Mutating a nanobody against a MarR family regulator

The target is a MarR family winged helix-turn-helix transcriptional regulator from the Bacteroidota/Chlorobiota group.

Target sequence: MLDKCLYFSVNSLSRIMGRLADESFGPTALSPSHAILLTTINENPGIGPNELSKILQIAPSTVTRFVDVLEKRGLIYREIEGKLSKIYNTEKGINLQPVIKSCWDSLYESYTEKLGERLSGVLNDLVKESSKKLE

Starting nanobody, numbered sequentially: QVQLVESGGGLVQAGGSLRLSCVVSGSTFGVLYMGWYRQAPGKQRELVAAIFRDGVALYVDSVKGRFTISKDNAKKTVYLQMNSLKPEDTADYFCNLKSSSSDIPNVWGQGTQVTVSS

The two are predicted to dock like this:
């Protein structure tokens, strides 16, 4: 039963990929989720928390927690400009971006070596299409 | 099976230099990154430097500008060039290989001692 269950198979693969992504980011002491947030801020200096929540499709409370982590690490800072909170990158945050790219590239290459480029691509397409159809 | 063999440690005066080498035997299939860690007596093992597949390096602040991590893919070797050594750099230095393998996801060498005298 479990070996034919899509729900179980998808969740099992998700956990494996999550572990691999966490391991790839180990040297940075950032989770993949925090790295995505930092990348978004590096690309959009002055972005507000509400727009971050929208772009990343995460709850506002999650944005607040992640922003707090990045600020404590000195990778971003916040300013109040009028009634709006705005989030900016720091030099330390900018300089971490090439490392973040290398973490993603290492992850991609490590699983592509095991699955092959064709299977990796087809699997990604099927997951995206399946997600769309099940909404 | 993957094994790591470190070499290059020793005793050196403050301000001196050492070059550590880490030779990988076995497959590097699925490698995420390699790195150097260190552990001083009574302290936790800490990252010193990491190098990714594309050659990009990451350093902890305390060694930035003094240490250089590099690799030679043909020789399956990772190096740590340590310049301007300080007594605070005294530790056992360990090579690490992190891979996506479920069997051996985290490989460590036996370590090489670096002692920096003042």
């Amino acid at each position: 039963m479990l070996d034919k269950c899509l729900y179980f198979s998808v969740n099992s693969l998700s956990r494996i990929m999550g572990r691999l992504a966490d391991e790839s980011f180990g040297p940075t002491a950032l989770s993949p989720s925090h790295a995505i947030l930092l990348t978004t801020i590096n690309e959009n200096p002055g972005i507000g928390p509400n727009e971050l929540s929208k772009i990343l499709q995460i709850a506002p409370s999650t944005v607040t927690r992640f922003v707090d982590v990045l600020e404590k690490r000195g990778l971003i800072y916040r300013e109040i400009e009028g009634k709006l909170s705005k989030i900016y990158n720091t030099e330390k945050g900018i300089n971490l971006q090439p490392v973040i790219k290398s973490c993603w590239d290492s992850l991609y290459e490590s699983y592509t070596e095991k699955l092959g480029e064709r299977l990796s691509g087809v699997l990604n397409d099927l997951v995206k299409e399946s997600s769309k159809k099940l909404e | 099976q993957v094994q790591l063999v470190e070499s290059g440690g020793g005793l050196v005066q403050a301000g001196g230099s050492l070059r550590l080498s880490c030779v990988v035997s076995g497959s590097t299939f699925g490698v995420l990154y390699m790195g150097w860690y260190r552990q001083a007596p009574g302290k936790q093992r800490e990252l010193v430097a990491a190098i990714f597949r594309d050659g990009v390096a990451l350093y902890v602040d305390s060694v930035k500008g003094r240490f250089t991590i590099s690799k030679d893919n043909a020789k399956k070797t990772v190096y740590l060039q340590m310049n301007s050594l300080k007594p605070e750099d005294t530790a056992d230095y360990f090579c690490n290989l992190k891979s996506s393998s479920s069997d051996i996801p985290n490989v460590w060498g036996q370590g090489t001692q670096v002692t920096v005298s003042s």

All structures and outcomes here are computed predictions, not measurements, and real binding may differ.

1. Leu32Asn in CDR1 and Phe52Leu in CDR2 make predicted binding much weaker. In the starting nanobody, Leu32 rests against target Glu23, Ser24 and Ser106, while Phe52 covers target Pro27, Val99, Ser102 and Cys103. The mutant cannot be placed reliably, perhaps because both mutations remove nonpolar surface. The starting design remains the current lead.

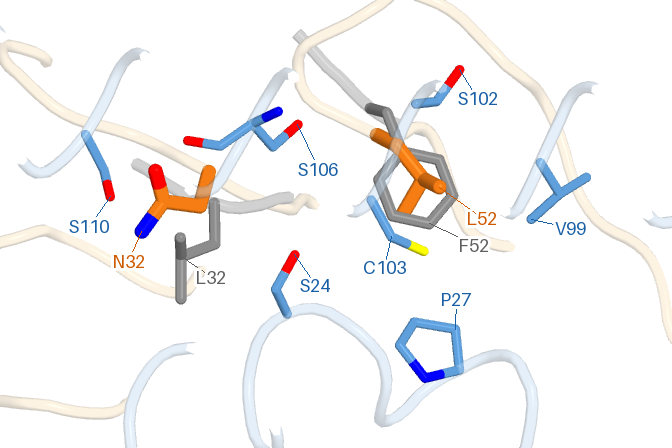
Phe52Leu and Leu32Asn overlaid on the earlier pose, with old side chains gray, new ones orange, and target residues, including Ser24 and Pro27, blue. Each close-up shows one of several predicted models, with close polar atoms joined by dashes; the text follows the consensus of the predictions, so the two can differ.

2. Phe52Tyr with Ser100Thr is predicted to be highly deleterious, and neither is kept. In the current lead, Ser100 of CDR3 hydrogen-bonds to target Lys114 through both backbone and side chain. The mutations add only a hydroxyl and a methyl group, and without a dependable pose, the cause is unclear.

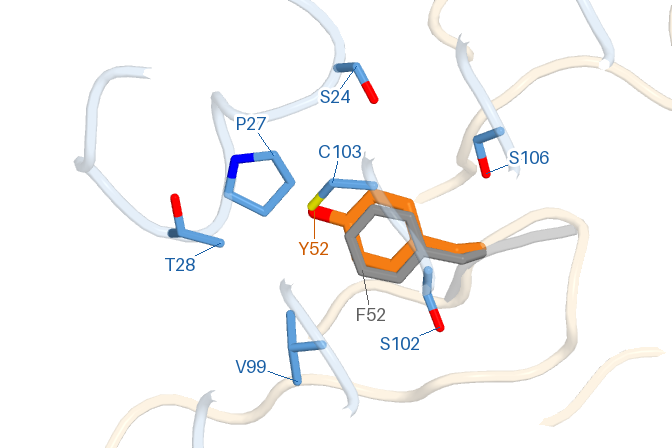
Phe52Tyr overlaid on the earlier pose, near target Ser24, Pro27 and Cys103.

3. Leu58Phe and Ser102Arg are predicted to stabilize the complex, and this design becomes the current lead. In CDR2, Phe58 keeps the leucine's contacts with target Pro27, Thr28 and Val99 and also reaches Leu96. Binder residue 102, which only grazed target Lys114, now has no consistent partner. Fuller coverage of a hydrophobic patch is the likelier explanation, though the mutations are not tested separately.

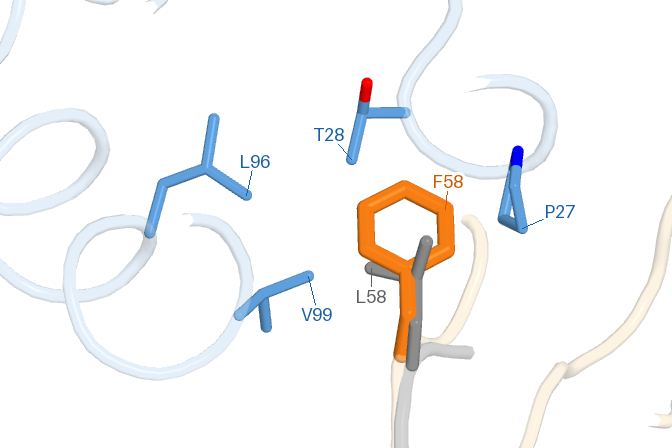
Leu58Phe beside target Pro27, Thr28, Leu96 and Val99.

4. With Asp54Ser and Ala57Gly in CDR2, predicted binding is stronger, so both carry forward. Ser54 preserves the hydrogen bond to target Ser102 without placing a negative charge near target Asp105, which may help. Residue 57 just brushes target Val99 either way. Nearby, binder Arg53 gains packing against target Ser106, while binder Val56 loses it against target Ser102.

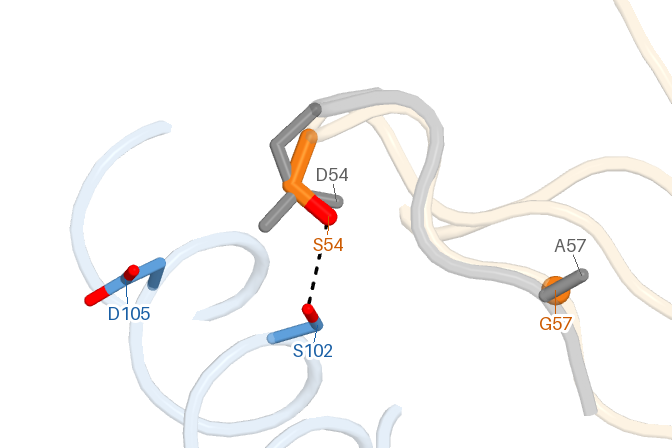
Asp54Ser and Ala57Gly with target Ser102 and Asp105.

5. The combination of Leu32Ile and Phe52Tyr is predicted to be neutral, leaving the current lead in place. Tyr52 adds a hydrogen bond to the target's Ser24 backbone and trades contact with Val99 for Ser106. Ile32 loses target Glu23 and the backbone hydrogen bond to Ser106, and neighboring Phe29 and Gly30 lose contacts with target Lys114 and Glu113. A gain in CDR2 may be offsetting a looser CDR1.

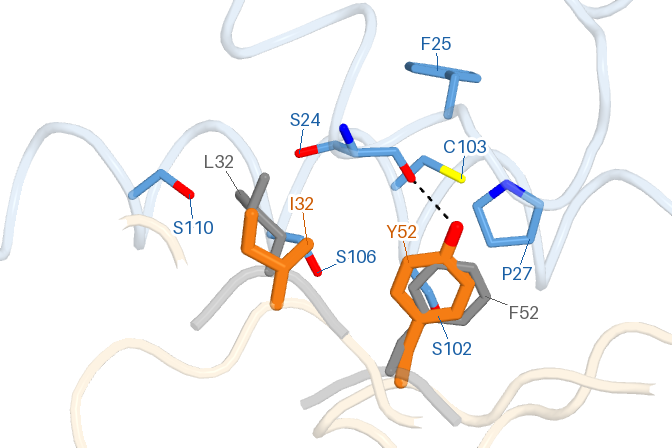
Phe52Tyr and Leu32Ile near target Ser24, Pro27 and Ser106.

6. Pairing Leu32Ile with Ser54Asp is predicted to be harmful, and the design is dropped. Ile32 again holds only target Ser24, suggesting that a side chain branched close to the backbone fits less well than leucine. Asp54 still bonds to target Ser102 but brings back the like charge near Asp105. Either mutation could contribute.

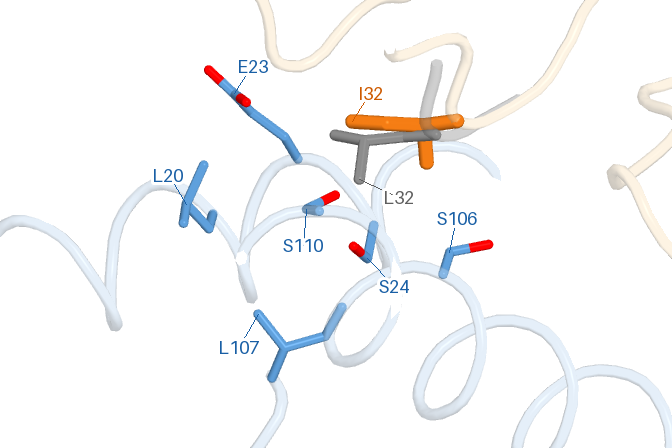
Leu32Ile among target Glu23, Ser24 and Ser106.

7. Tyr33Lys, Phe52Gln and Arg53His are predicted to destabilize the complex severely. In the current lead, which stays, the rings of Tyr33 and Phe52 both lie against target Pro27, and Arg53 forms salt bridges with target Glu109 and Glu113. No credible pose emerges for the mutant, plausibly because it gives up both aromatic packing and the charge facing those glutamates.

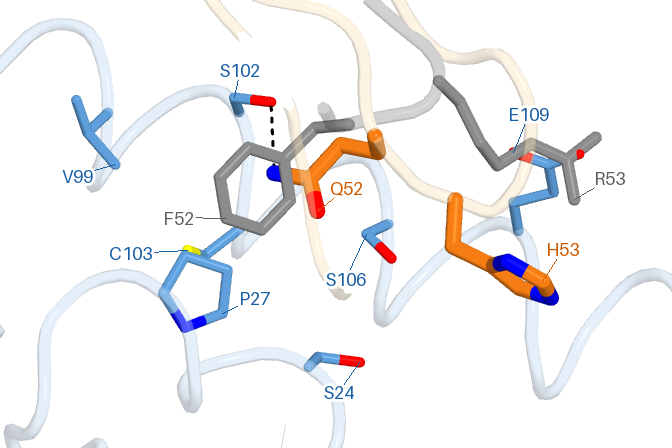
Phe52Gln and Arg53His near target Pro27, Ser106 and Glu109.

8. After Gly30His, Leu32Arg and Arg102Glu, predicted binding is far weaker, and all are discarded. His30 still hydrogen-bonds to target Glu113. Arg32 reaches target Ser110 and forms a salt bridge with Glu113, but abandons Glu23, Ser24 and Ser106. Binder Phe29, Arg53 and Lys98 lose packing too. Glu102 removes a like charge near target Arg19 without finding a steady partner. The new salt bridge apparently cannot repay the lost fit.

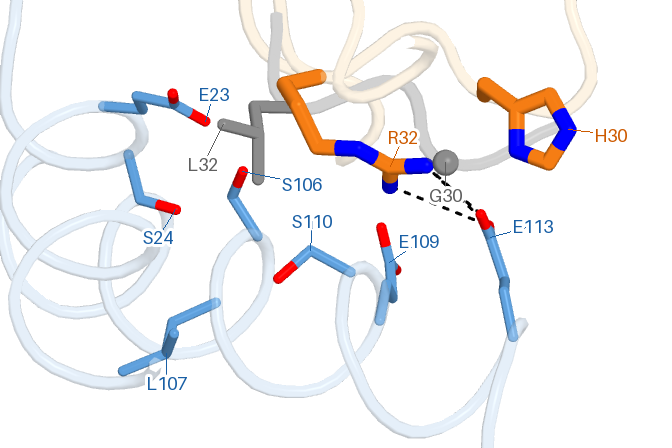
Leu32Arg and Gly30His with target Ser24, Ser110 and Glu113.

9. Phe29Trp and Leu32Val, both in CDR1, are predicted to be deleterious together, so the current lead stands. Trp29 keeps target Glu113 but loses Lys114. Val32 retains target Ser24 and the backbone bond to Ser106, yet no longer reaches Glu23. Binder Gly30 also loses its bond to target Glu113, suggesting that this loop is sensitive to side-chain size.

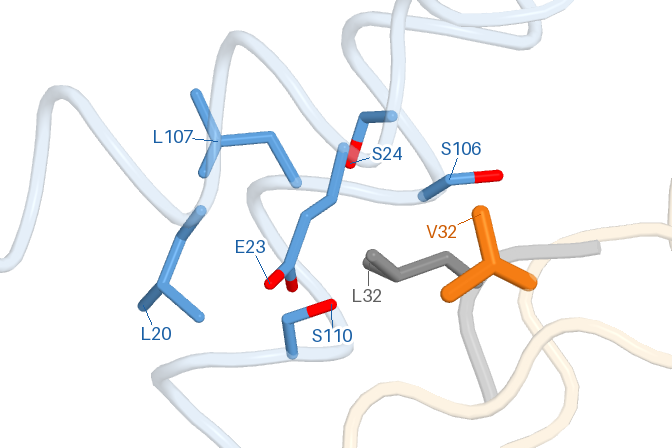
Leu32Val beside target Glu23, Ser24 and Ser106.

10. Phe58Leu with Ser101Leu gives weaker predicted binding and is not retained. Returning to leucine at 58 forfeits target Leu96, while binder residue 101 only skims target Lys114 before and after. This supports the inference that the phenyl ring's extra reach matters.

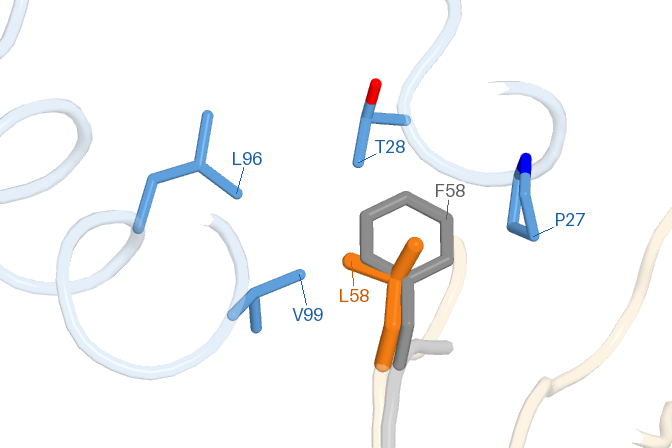
Phe58Leu with target Pro27, Thr28, Leu96 and Val99.

11. The design carrying Phe29Val and Phe58Arg is predicted to destabilize the complex greatly and is set aside. Its pose is too uncertain to interpret. Valine may be too short to replace Phe29 against target Glu113 and Lys114, and arginine would bring a charge to the largely nonpolar patch beneath Phe58.

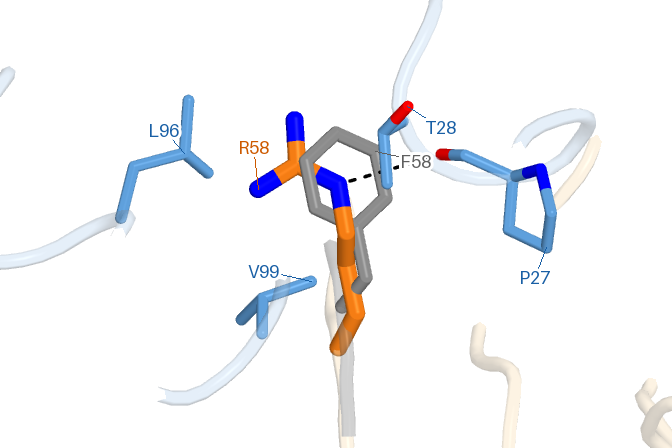
Phe58Arg near target Pro27, Thr28, Leu96 and Val99.

12. Ser100Arg plus Arg102Asn in CDR3 is predicted to be harmful, leaving the current lead unchanged. Arg100 contacts target Leu20 and Ser110 and pairs with Glu113, but replaces serine's hydrogen bonds to Lys114 with packing that brings two positive charges together. Asn102 hardly meets target Arg19. Binder Ser101 and Asp103 gain polar contacts, while Phe29, Leu32 and Arg53 lose packing. The displaced contacts may be worth more than the added ones.

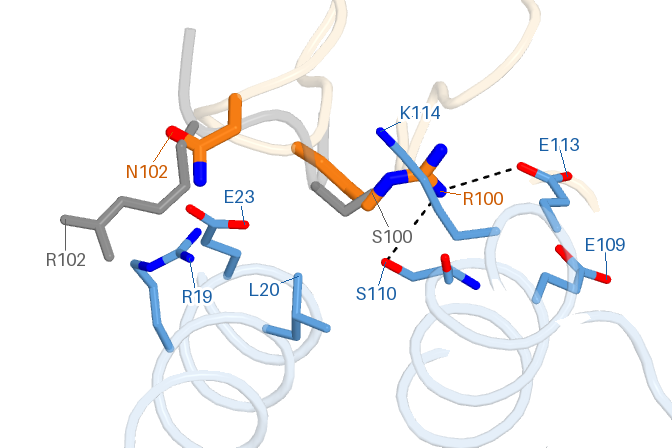
Ser100Arg and Arg102Asn near target Arg19, Glu113 and Lys114.

13. Together, Phe52Tyr, Ser54Asp and Pro105Gly are predicted to be beneficial, and all three enter the current lead. Tyr52 gives up target Val99 but hydrogen-bonds to the Ser24 backbone, this time with binder Leu32 intact. Asp54 keeps the bond to target Ser102 despite nearby Asp105. Binder residue 105 has no steady contact in either form, but glycine may let CDR3 settle differently: its Lys98 gains a salt bridge to target Glu23, and its Ser100 reaches target Leu20. No single mutation can take the credit.

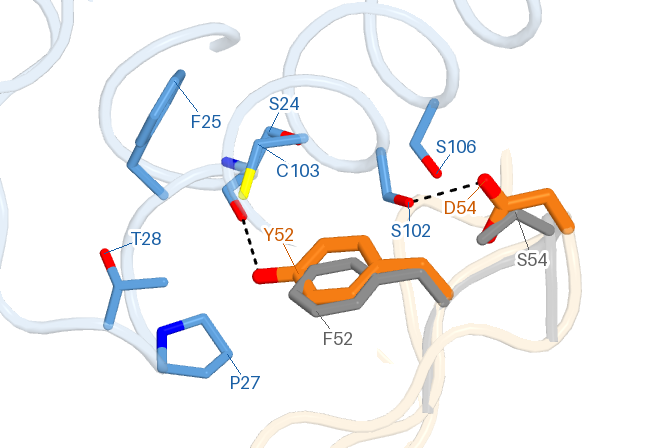
Phe52Tyr and Ser54Asp with target Ser24, Pro27 and Ser102.

14. With Phe58His and Lys98Asn, predicted binding is weaker, and neither carries forward. His58 gains a hydrogen bond to the target's Pro27 backbone but loses Leu96. The short, uncharged Asn98 cannot maintain the salt bridge with target Glu23 and scarcely touches it. Both losses could matter.

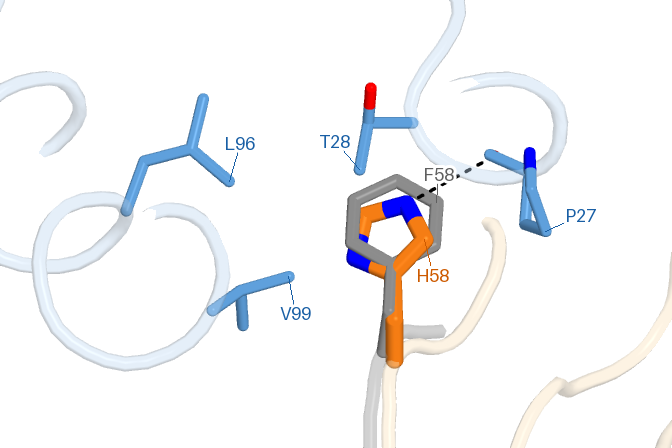
Phe58His beside target Pro27, Thr28, Leu96 and Val99.

15. Gly57Asn with Phe58Ile is predicted to be strongly deleterious and is rejected. Ile58 holds only Thr28 of the target patch, and Asn57 loses the faint contact with target Val99. The nanobody shifts, costing contacts at Phe29, Gly30 and Leu32. A poor fit in CDR2 seems to spread to CDR1.

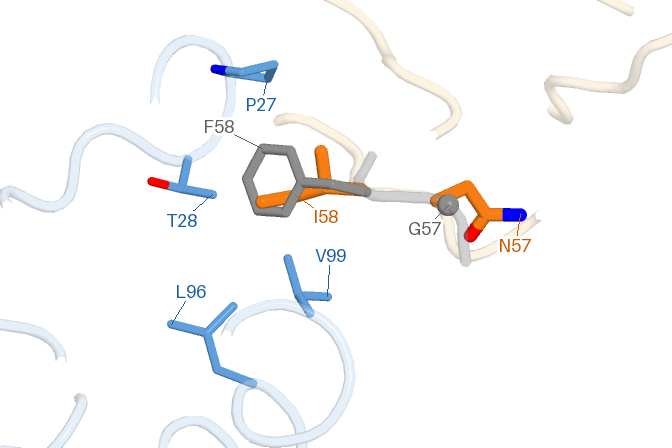
Phe58Ile and Gly57Asn near target Pro27, Thr28, Leu96 and Val99.

Design 13 is the best overall, with a confidently modelled interface and much stronger predicted binding than the start. It carries Phe52Tyr, Ala57Gly, Leu58Phe, Ser102Arg and Pro105Gly, with residue 54 back to its original aspartate.

Final sequence: QVQLVESGGGLVQAGGSLRLSCVVSGSTFGVLYMGWYRQAPGKQRELVAAIYRDGVGFYVDSVKGRFTISKDNAKKTVYLQMNSLKPEDTADYFCNLKSSSRDIGNVWGQGTQVTVSS

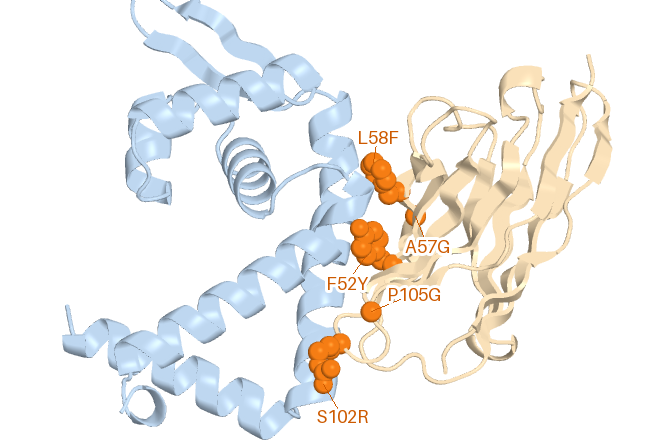
The final complex, with the target pale blue, the binder pale orange and side chains that differ from the start as orange spheres.

Against this target, the predictions favor aromatic and nonpolar side chains around its Pro27, supplied by binder Tyr33, Leu47, Ala50, Tyr52 and Phe58. Of the residues tried at 58, only phenylalanine is seen to reach target Leu96. Position 52 accepts phenylalanine or tyrosine, the latter adding a bond to the target's backbone. In CDR1, the favored set is Phe29, Gly30 and Leu32.

Around that core, the predictions favor positive side chains at 53 and 98, facing target Glu109, Glu113 and Glu23, along with serine at 100 beside target Lys114 and a small hydrogen-bonding residue at 54. Because every design combines mutations, these preferences remain inferences. They argue against removing the interface's aromatic rings, putting beta-branched or polar residues at 32, and adding salt bridges at the expense of existing packing.